# Antibody interface changes against a nitrite reductase small subunit

The target is the small subunit of an NAD(P)H nitrite reductase from Lactobacillaceae, possibly a single domain of it.

Target sequence: MAKEVFICNVDDLATRLGFKVINGDETVGIFKLSNGEIYAIGNECPGCGFPLTDGIVCEDTVYCALHDEQVDLKTGKELTDETGTHQVKTYPVSIKDNKVYLTI

Starting antibody Fv: VH: QVQLQQSGPEDVKPGASVKISCKASGYPERHKLGGTNWVKQSPGKGLEWLAHILQGLLKNYNPSLKSRATLTVDKSSSTVYLELRSLTSEDSSVYYCARNGGEYRGTILDYWGQGTTVTVSS VL: DIVMTQTPSSLPVSLGDQASISCRSSQSLLDSKGFNFLEWYLQKPGQSPKLLIYKASNRASGVPDRFSGSGSGTDFTLKISRVEAEDLGIYYCFQVSVFQRTFGAGTKLELK

The site spans loops around Pro46 and Ala65 to His67, with strand residues Ile56, Tyr63 and Asp68. Antibody residues are marked HC (heavy chain) or LC (light chain), and unmarked residues are the target's. Numbering is sequential along each chain. All structures and binding effects here are computed, and none is measured. Each step modifies the incumbent, the leading design at that point, and is compared with it.

## Step 1: HC L57H and LC S97R

HC Leu57 rests against Ile56, while LC Ser97 grazes Leu66. The variant is predicted to bind more weakly and is dropped. No reliable binding mode emerges. Histidine and arginine may be too polar for these aliphatic neighbours, though their effects cannot be separated.

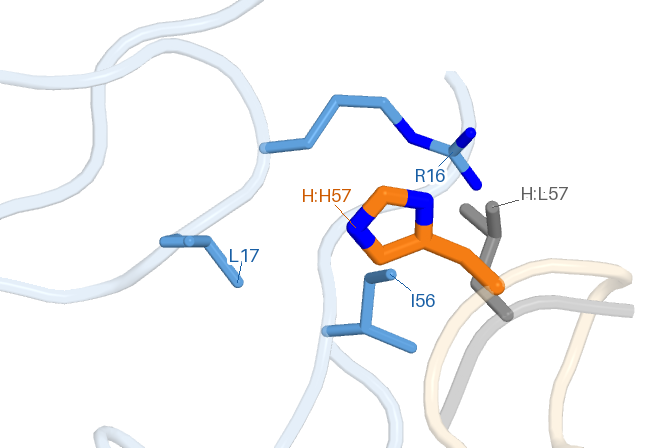
HC L57H near Arg16, Leu17 and Ile56, with the old side chain gray, the new one orange and target residues blue, as in all close-ups. Throughout, dashed lines are the polar contacts of just the one model drawn; some don't hold up in repeat predictions, and the text doesn't count them.

## Step 2: LC F37Y

LC Phe37 lies against His67. With tyrosine, predicted affinity is essentially unchanged, and the incumbent stays. The new ring keeps that contact, and HC Leu58 gains one with Ile56. The added hydroxyl appears to offer little.

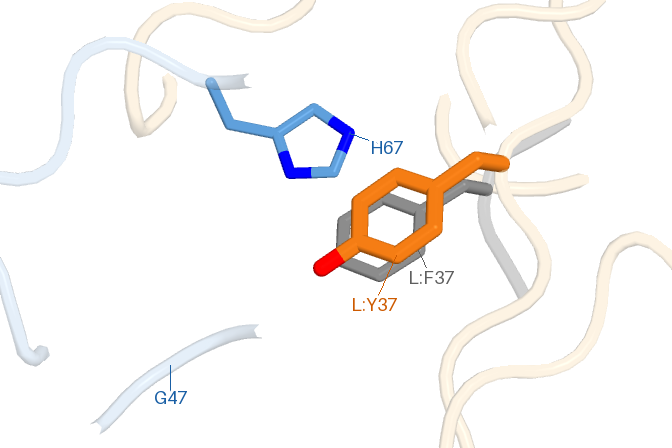
LC F37Y beside Gly47 and His67.

## Step 3: HC L58D and LC F37L

HC Leu58 contacts Ala65, and LC Phe37 contacts His67. Computed binding goes down sharply, and the pair is discarded. The complex cannot be modelled with confidence. Placing a carboxylate on a nonpolar patch could be responsible, as could removing the ring beside His67.

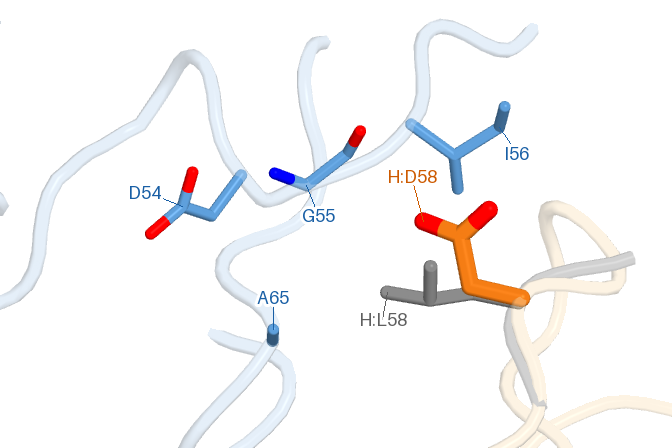
HC L58D, overlaid on the earlier pose, with Asp54, Gly55, Ile56 and Ala65.

## Step 4: HC L57K and LC F99V

HC Leu57 touches Ile56, and LC Phe99 covers Ala65 and Leu66. These changes are predicted to weaken binding, so the incumbent remains. The pose is uncertain. Lysine brings positive charge near Arg16, and valine may be too short to replace the ring.

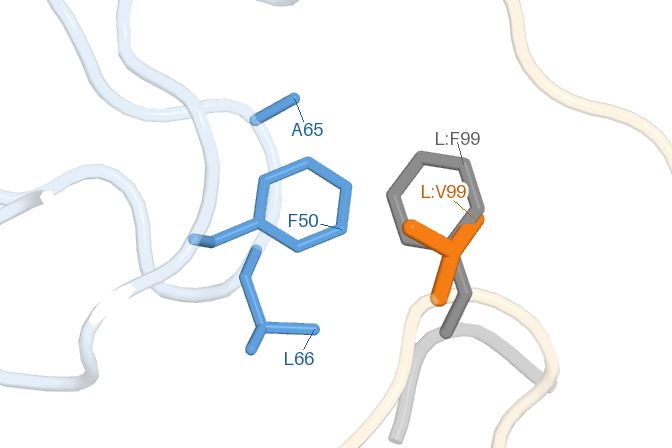
LC F99V with Phe50, Ala65 and Leu66.

## Step 5: HC Q55M and LC F35Y

HC Gln55 contacts Tyr63 and hydrogen-bonds to Asp68, while LC Phe35 has no stable partner. Predicted affinity increases, and this variant becomes the incumbent.

HC Met55 lies across Ile56, Cys58 and Tyr63, and LC Tyr35 hydrogen-bonds to His86. HC His52 now bonds to Asp68. HC Leu54 and HC Leu58 reach Ile56, the latter leaving Ala65. Fuller nonpolar coverage plausibly helps, although either change could account for the gain.

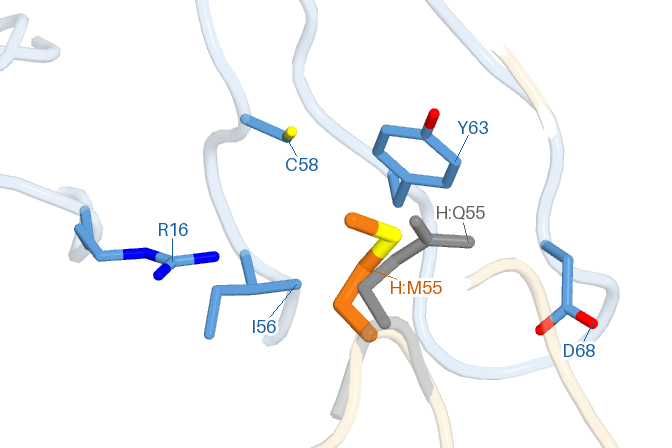
HC Q55M among Arg16, Ile56, Cys58, Tyr63 and Asp68.

## Step 6: HC G35Y

HC Gly35 only brushes Asp68. Computed binding stays about level, and the change is not kept. Tyrosine contacts Asp68 and hydrogen-bonds to the backbone of Ala65 and Leu66, while HC Asn100 replaces HC His52 as a partner of Asp68. The gains and the loss may cancel.

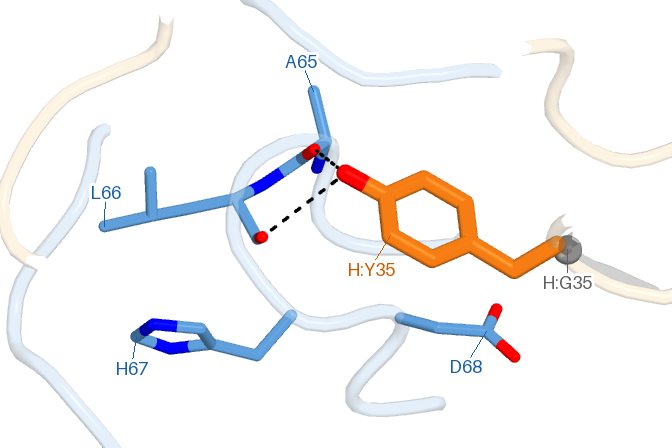
HC G35Y beside Ala65, Leu66, His67 and Asp68.

## Step 7: LC D31N and LC V98I

LC Asp31 makes marginal contact with Gly47 and Cys48, as LC Val98 does with Leu66. The variant is predicted to bind more tightly, and both changes carry forward.

LC Asn31 settles against Cys48 and hydrogen-bonds to its backbone, while LC Ile98 stays peripheral. HC Leu58 regains Ala65, and HC Asn100 bonds to Asp68. A neutral amide can donate a hydrogen bond where a carboxylate cannot, making LC D31N the likelier contributor, though it is not tested alone.

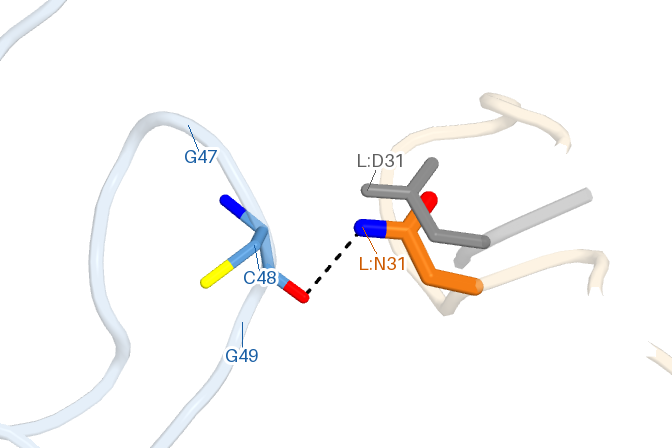
LC D31N against Gly47, Cys48 and Gly49.

## Step 8: HC H52E and LC S32R

HC His52 hydrogen-bonds to Asp68, and LC Ser32 skims Glu44 and Gly49. Predicted affinity decreases greatly, and neither change is retained.

The pose shifts. LC Arg32 forms a salt bridge with Glu44 and a backbone hydrogen bond with Gly47, but HC Glu52 has no lasting contact. Asp68 also loses HC Gly35 and HC Leu54. Repulsion between the new glutamate and Asp68 may outweigh the salt bridge.

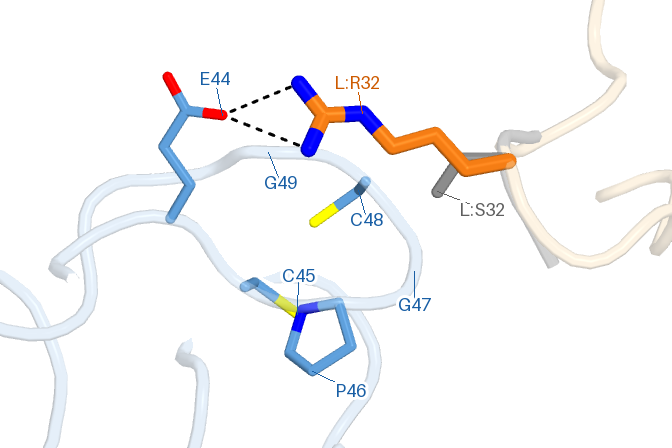
LC S32R along Glu44 to Gly49, with the old binder overlaid on the new pose.

## Step 9: HC N100G and LC S97T

HC Asn100 hydrogen-bonds to Asp68 and the His67 backbone, while LC Ser97 is at the edge of Leu66. The variant is predicted to bind about equally, and the incumbent stands. Glycine gives up those bonds, and threonine remains marginal. A new salt bridge from HC Lys32 to Glu59 may compensate, or the asparagine may simply contribute little.

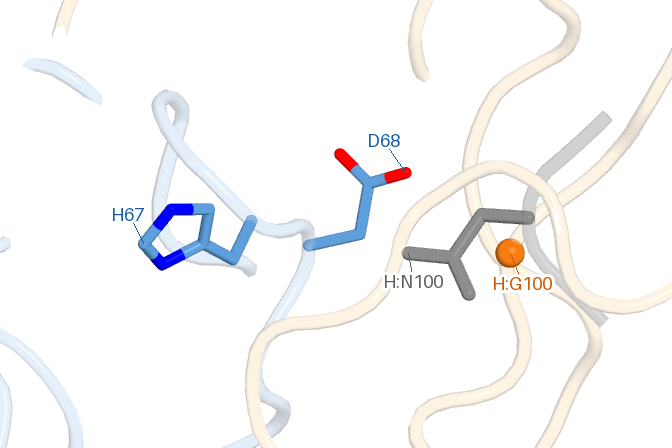
HC N100G near His67 and Asp68.

## Step 10: LC F37Y and LC R101V

LC Phe37 contacts Cys48 and His67, and LC Arg101 hydrogen-bonds to the backbone of Ala65 and Leu66. Computed binding goes down steeply, so the pair is set aside.

LC Tyr37 keeps the ring contacts and adds a bond to the Gly47 backbone. LC Val101 hardly reaches Leu66, and Asp68 loses its bonds to HC His52 and HC Asn100. Since LC F37Y was neutral in an earlier background, losing the arginine is the probable cause.

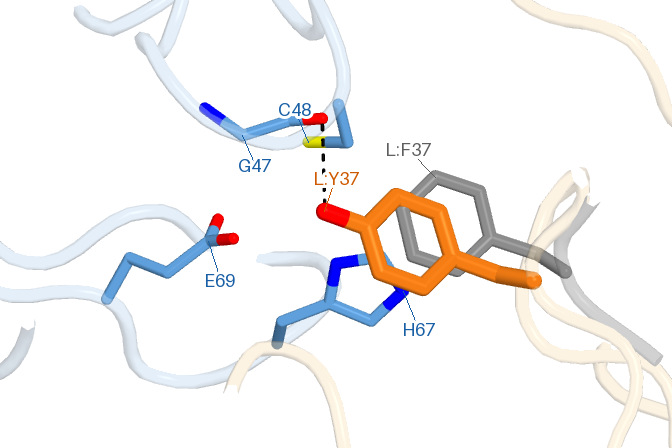
LC F37Y with Gly47, Cys48, His67 and Glu69.

## Step 11: HC L54Y

HC Leu54 sits among Ile56, Tyr63 and Asp68. This single change is predicted to weaken binding greatly and is rejected. Of those contacts, tyrosine keeps only Asp68, and HC Asn100 loses its hydrogen bonds, although HC Arg105 gains Thr80 and HC Thr107 gains His67. The long, rigid ring probably fits poorly where leucine nestles.

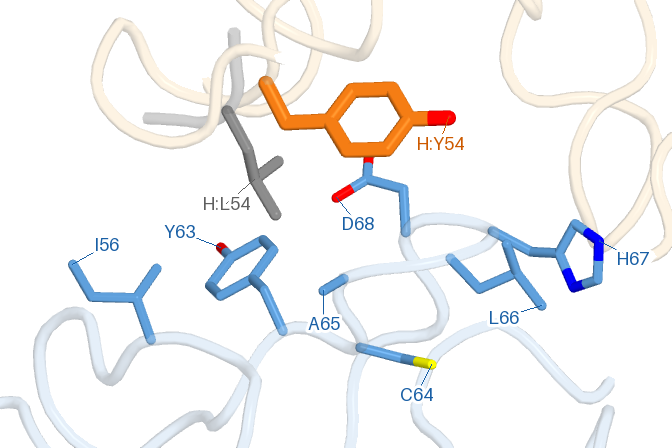
HC L54Y with Ile56 and the stretch from Tyr63 to Asp68.

## Step 12: LC F99L

LC Phe99 contacts Phe50, Ala65 and Leu66. With leucine, predicted affinity increases, giving a new incumbent. The partners are the same, so contacts alone do not explain the gain. Leucine may fit this nonpolar patch more comfortably while keeping reach that valine lacks.

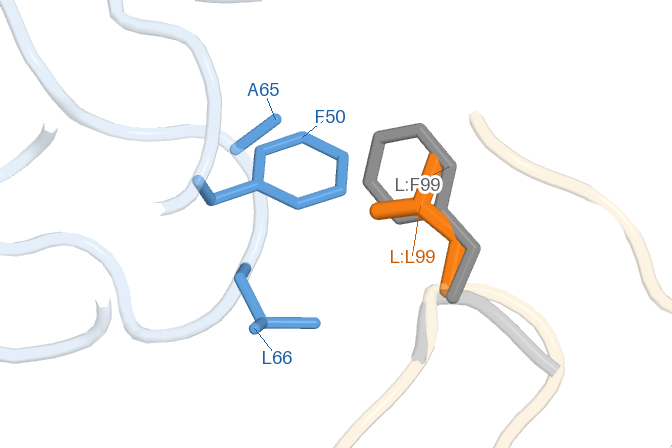
LC F99L against Phe50, Ala65 and Leu66.

## Step 13: HC G35D and LC R101P

The HC Gly35 backbone hydrogen-bonds to Asp68, and LC Arg101 bonds to the backbone of Ala65 and Leu66. The variant is predicted to bind far more weakly and is dropped.

HC Asp35 presses against Asp68, which loses its bond to HC His52, and proline makes no steady contact. Both charge repulsion and the missing arginine are plausible causes.

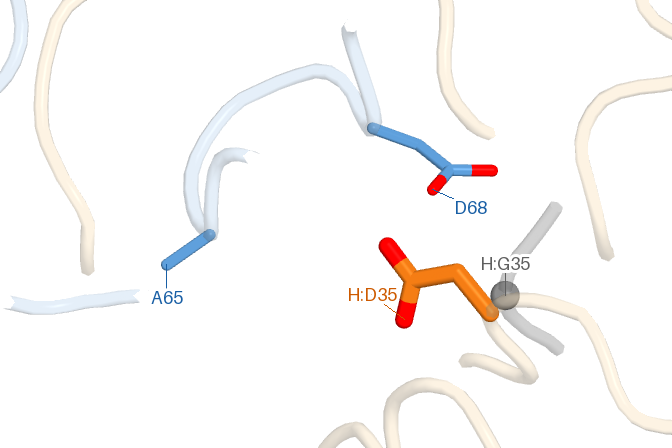
HC G35D near Ala65 and Asp68.

## Step 14: LC N31F and LC F37N

LC Asn31 bonds to the Cys48 backbone, and LC Phe37 contacts Cys48 and His67. Computed binding goes down, leaving the incumbent in place.

LC Phe31 spreads over Gly47 to Gly49 without the hydrogen bond, and LC Asn37 scarcely meets His67. LC Lys33 loses Pro46, Cys48 and its salt bridge with Glu44. Swapping the amide and ring apparently disrupts the fit to this loop.

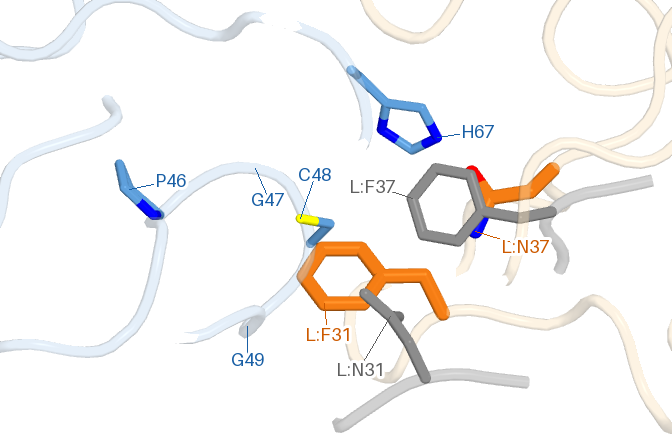
LC N31F and LC F37N with Pro46 to Gly49 and His67.

## Step 15: HC R105Y and LC R101E

HC Arg105 forms a salt bridge with Glu78, contacts Asp81 and hydrogen-bonds to His86. LC Arg101 holds the backbone of Ala65 and Leu66. Predicted affinity decreases sharply, and both arginines are kept. No dependable pose is found. Tyrosine cannot form the salt bridge and glutamate cannot donate to backbone carbonyls, so both changes may hurt.

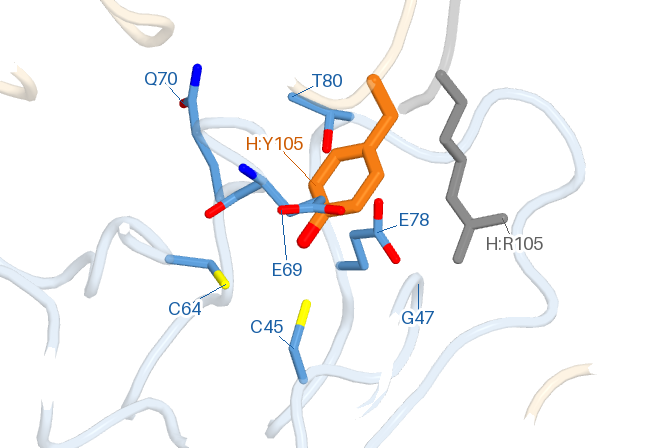
HC R105Y, overlaid on the earlier pose, with nearby residues including Glu69, Gln70, Glu78 and Thr80.

## Step 16: HC L57Y and LC R101K

HC Leu57 lies against Arg16 and Ile56, while LC Arg101 bonds to the backbone of Ala65 and Leu66. The pair is predicted to weaken binding and is not adopted.

HC Tyr57 keeps both contacts and adds a hydrogen bond to Arg16, and LC Tyr35 bonds to His86. However, LC Lys101 only grazes Leu66, and HC Asn100 loses its bonds. Positive charge alone seems unable to replace arginine's branched set of donors, though the tyrosine may share responsibility.

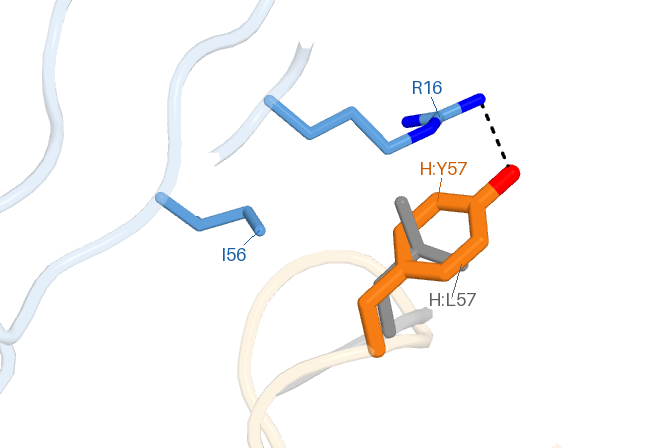
HC L57Y beside Arg16 and Ile56.

## What the predictions favor

The best design comes from step 12 and carries HC Q55M with LC D31N, F35Y, V98I and F99L. It is predicted to bind far more tightly than the starting antibody, with a confidently modelled interface.

Final sequences: VH: QVQLQQSGPEDVKPGASVKISCKASGYPERHKLGGTNWVKQSPGKGLEWLAHILMGLLKNYNPSLKSRATLTVDKSSSTVYLELRSLTSEDSSVYYCARNGGEYRGTILDYWGQGTTVTVSS VL: DIVMTQTPSSLPVSLGDQASISCRSSQSLLNSKGYNFLEWYLQKPGQSPKLLIYKASNRASGVPDRFSGSGSGTDFTLKISRVEAEDLGIYYCFQVSILQRTFGAGTKLELK

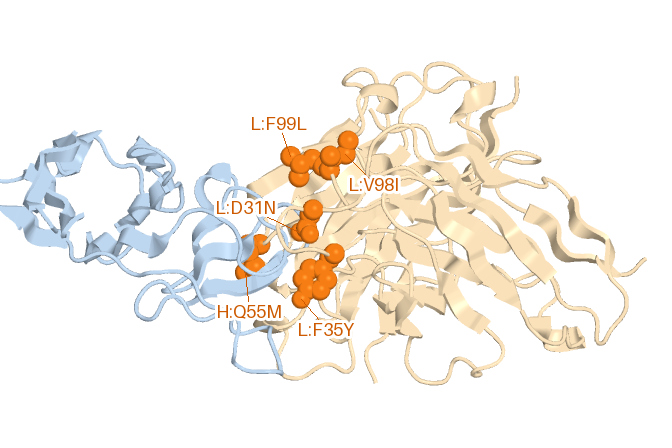
The final complex, with the target pale blue, the antibody pale orange and side chains differing from the start as orange spheres.

The predictions favor flexible nonpolar side chains over Ile56, Tyr63 and Ala65, supplied by HC Leu54, Met55, Leu57 and Leu58, and leucine at LC position 99 against Phe50 and Leu66. His67 suits an aromatic ring at LC position 37, alongside HC Ile108 and LC Val96.

Polar groups on the target call for well-placed donors: LC Arg101 for the Ala65 and Leu66 backbone, LC Asn31 for the Cys48 backbone, and HC His52 and the HC Gly35 backbone for Asp68. HC Asn100 appears more dispensable. LC Lys33 and HC Arg105 pair with Glu44 and Glu78.

The clearest thing to avoid is tyrosine at HC position 54. Paired changes also argue against acids beside Asp68, charges on the nonpolar patch and replacing LC Arg101, since every variant lacking that arginine is predicted to bind more weakly.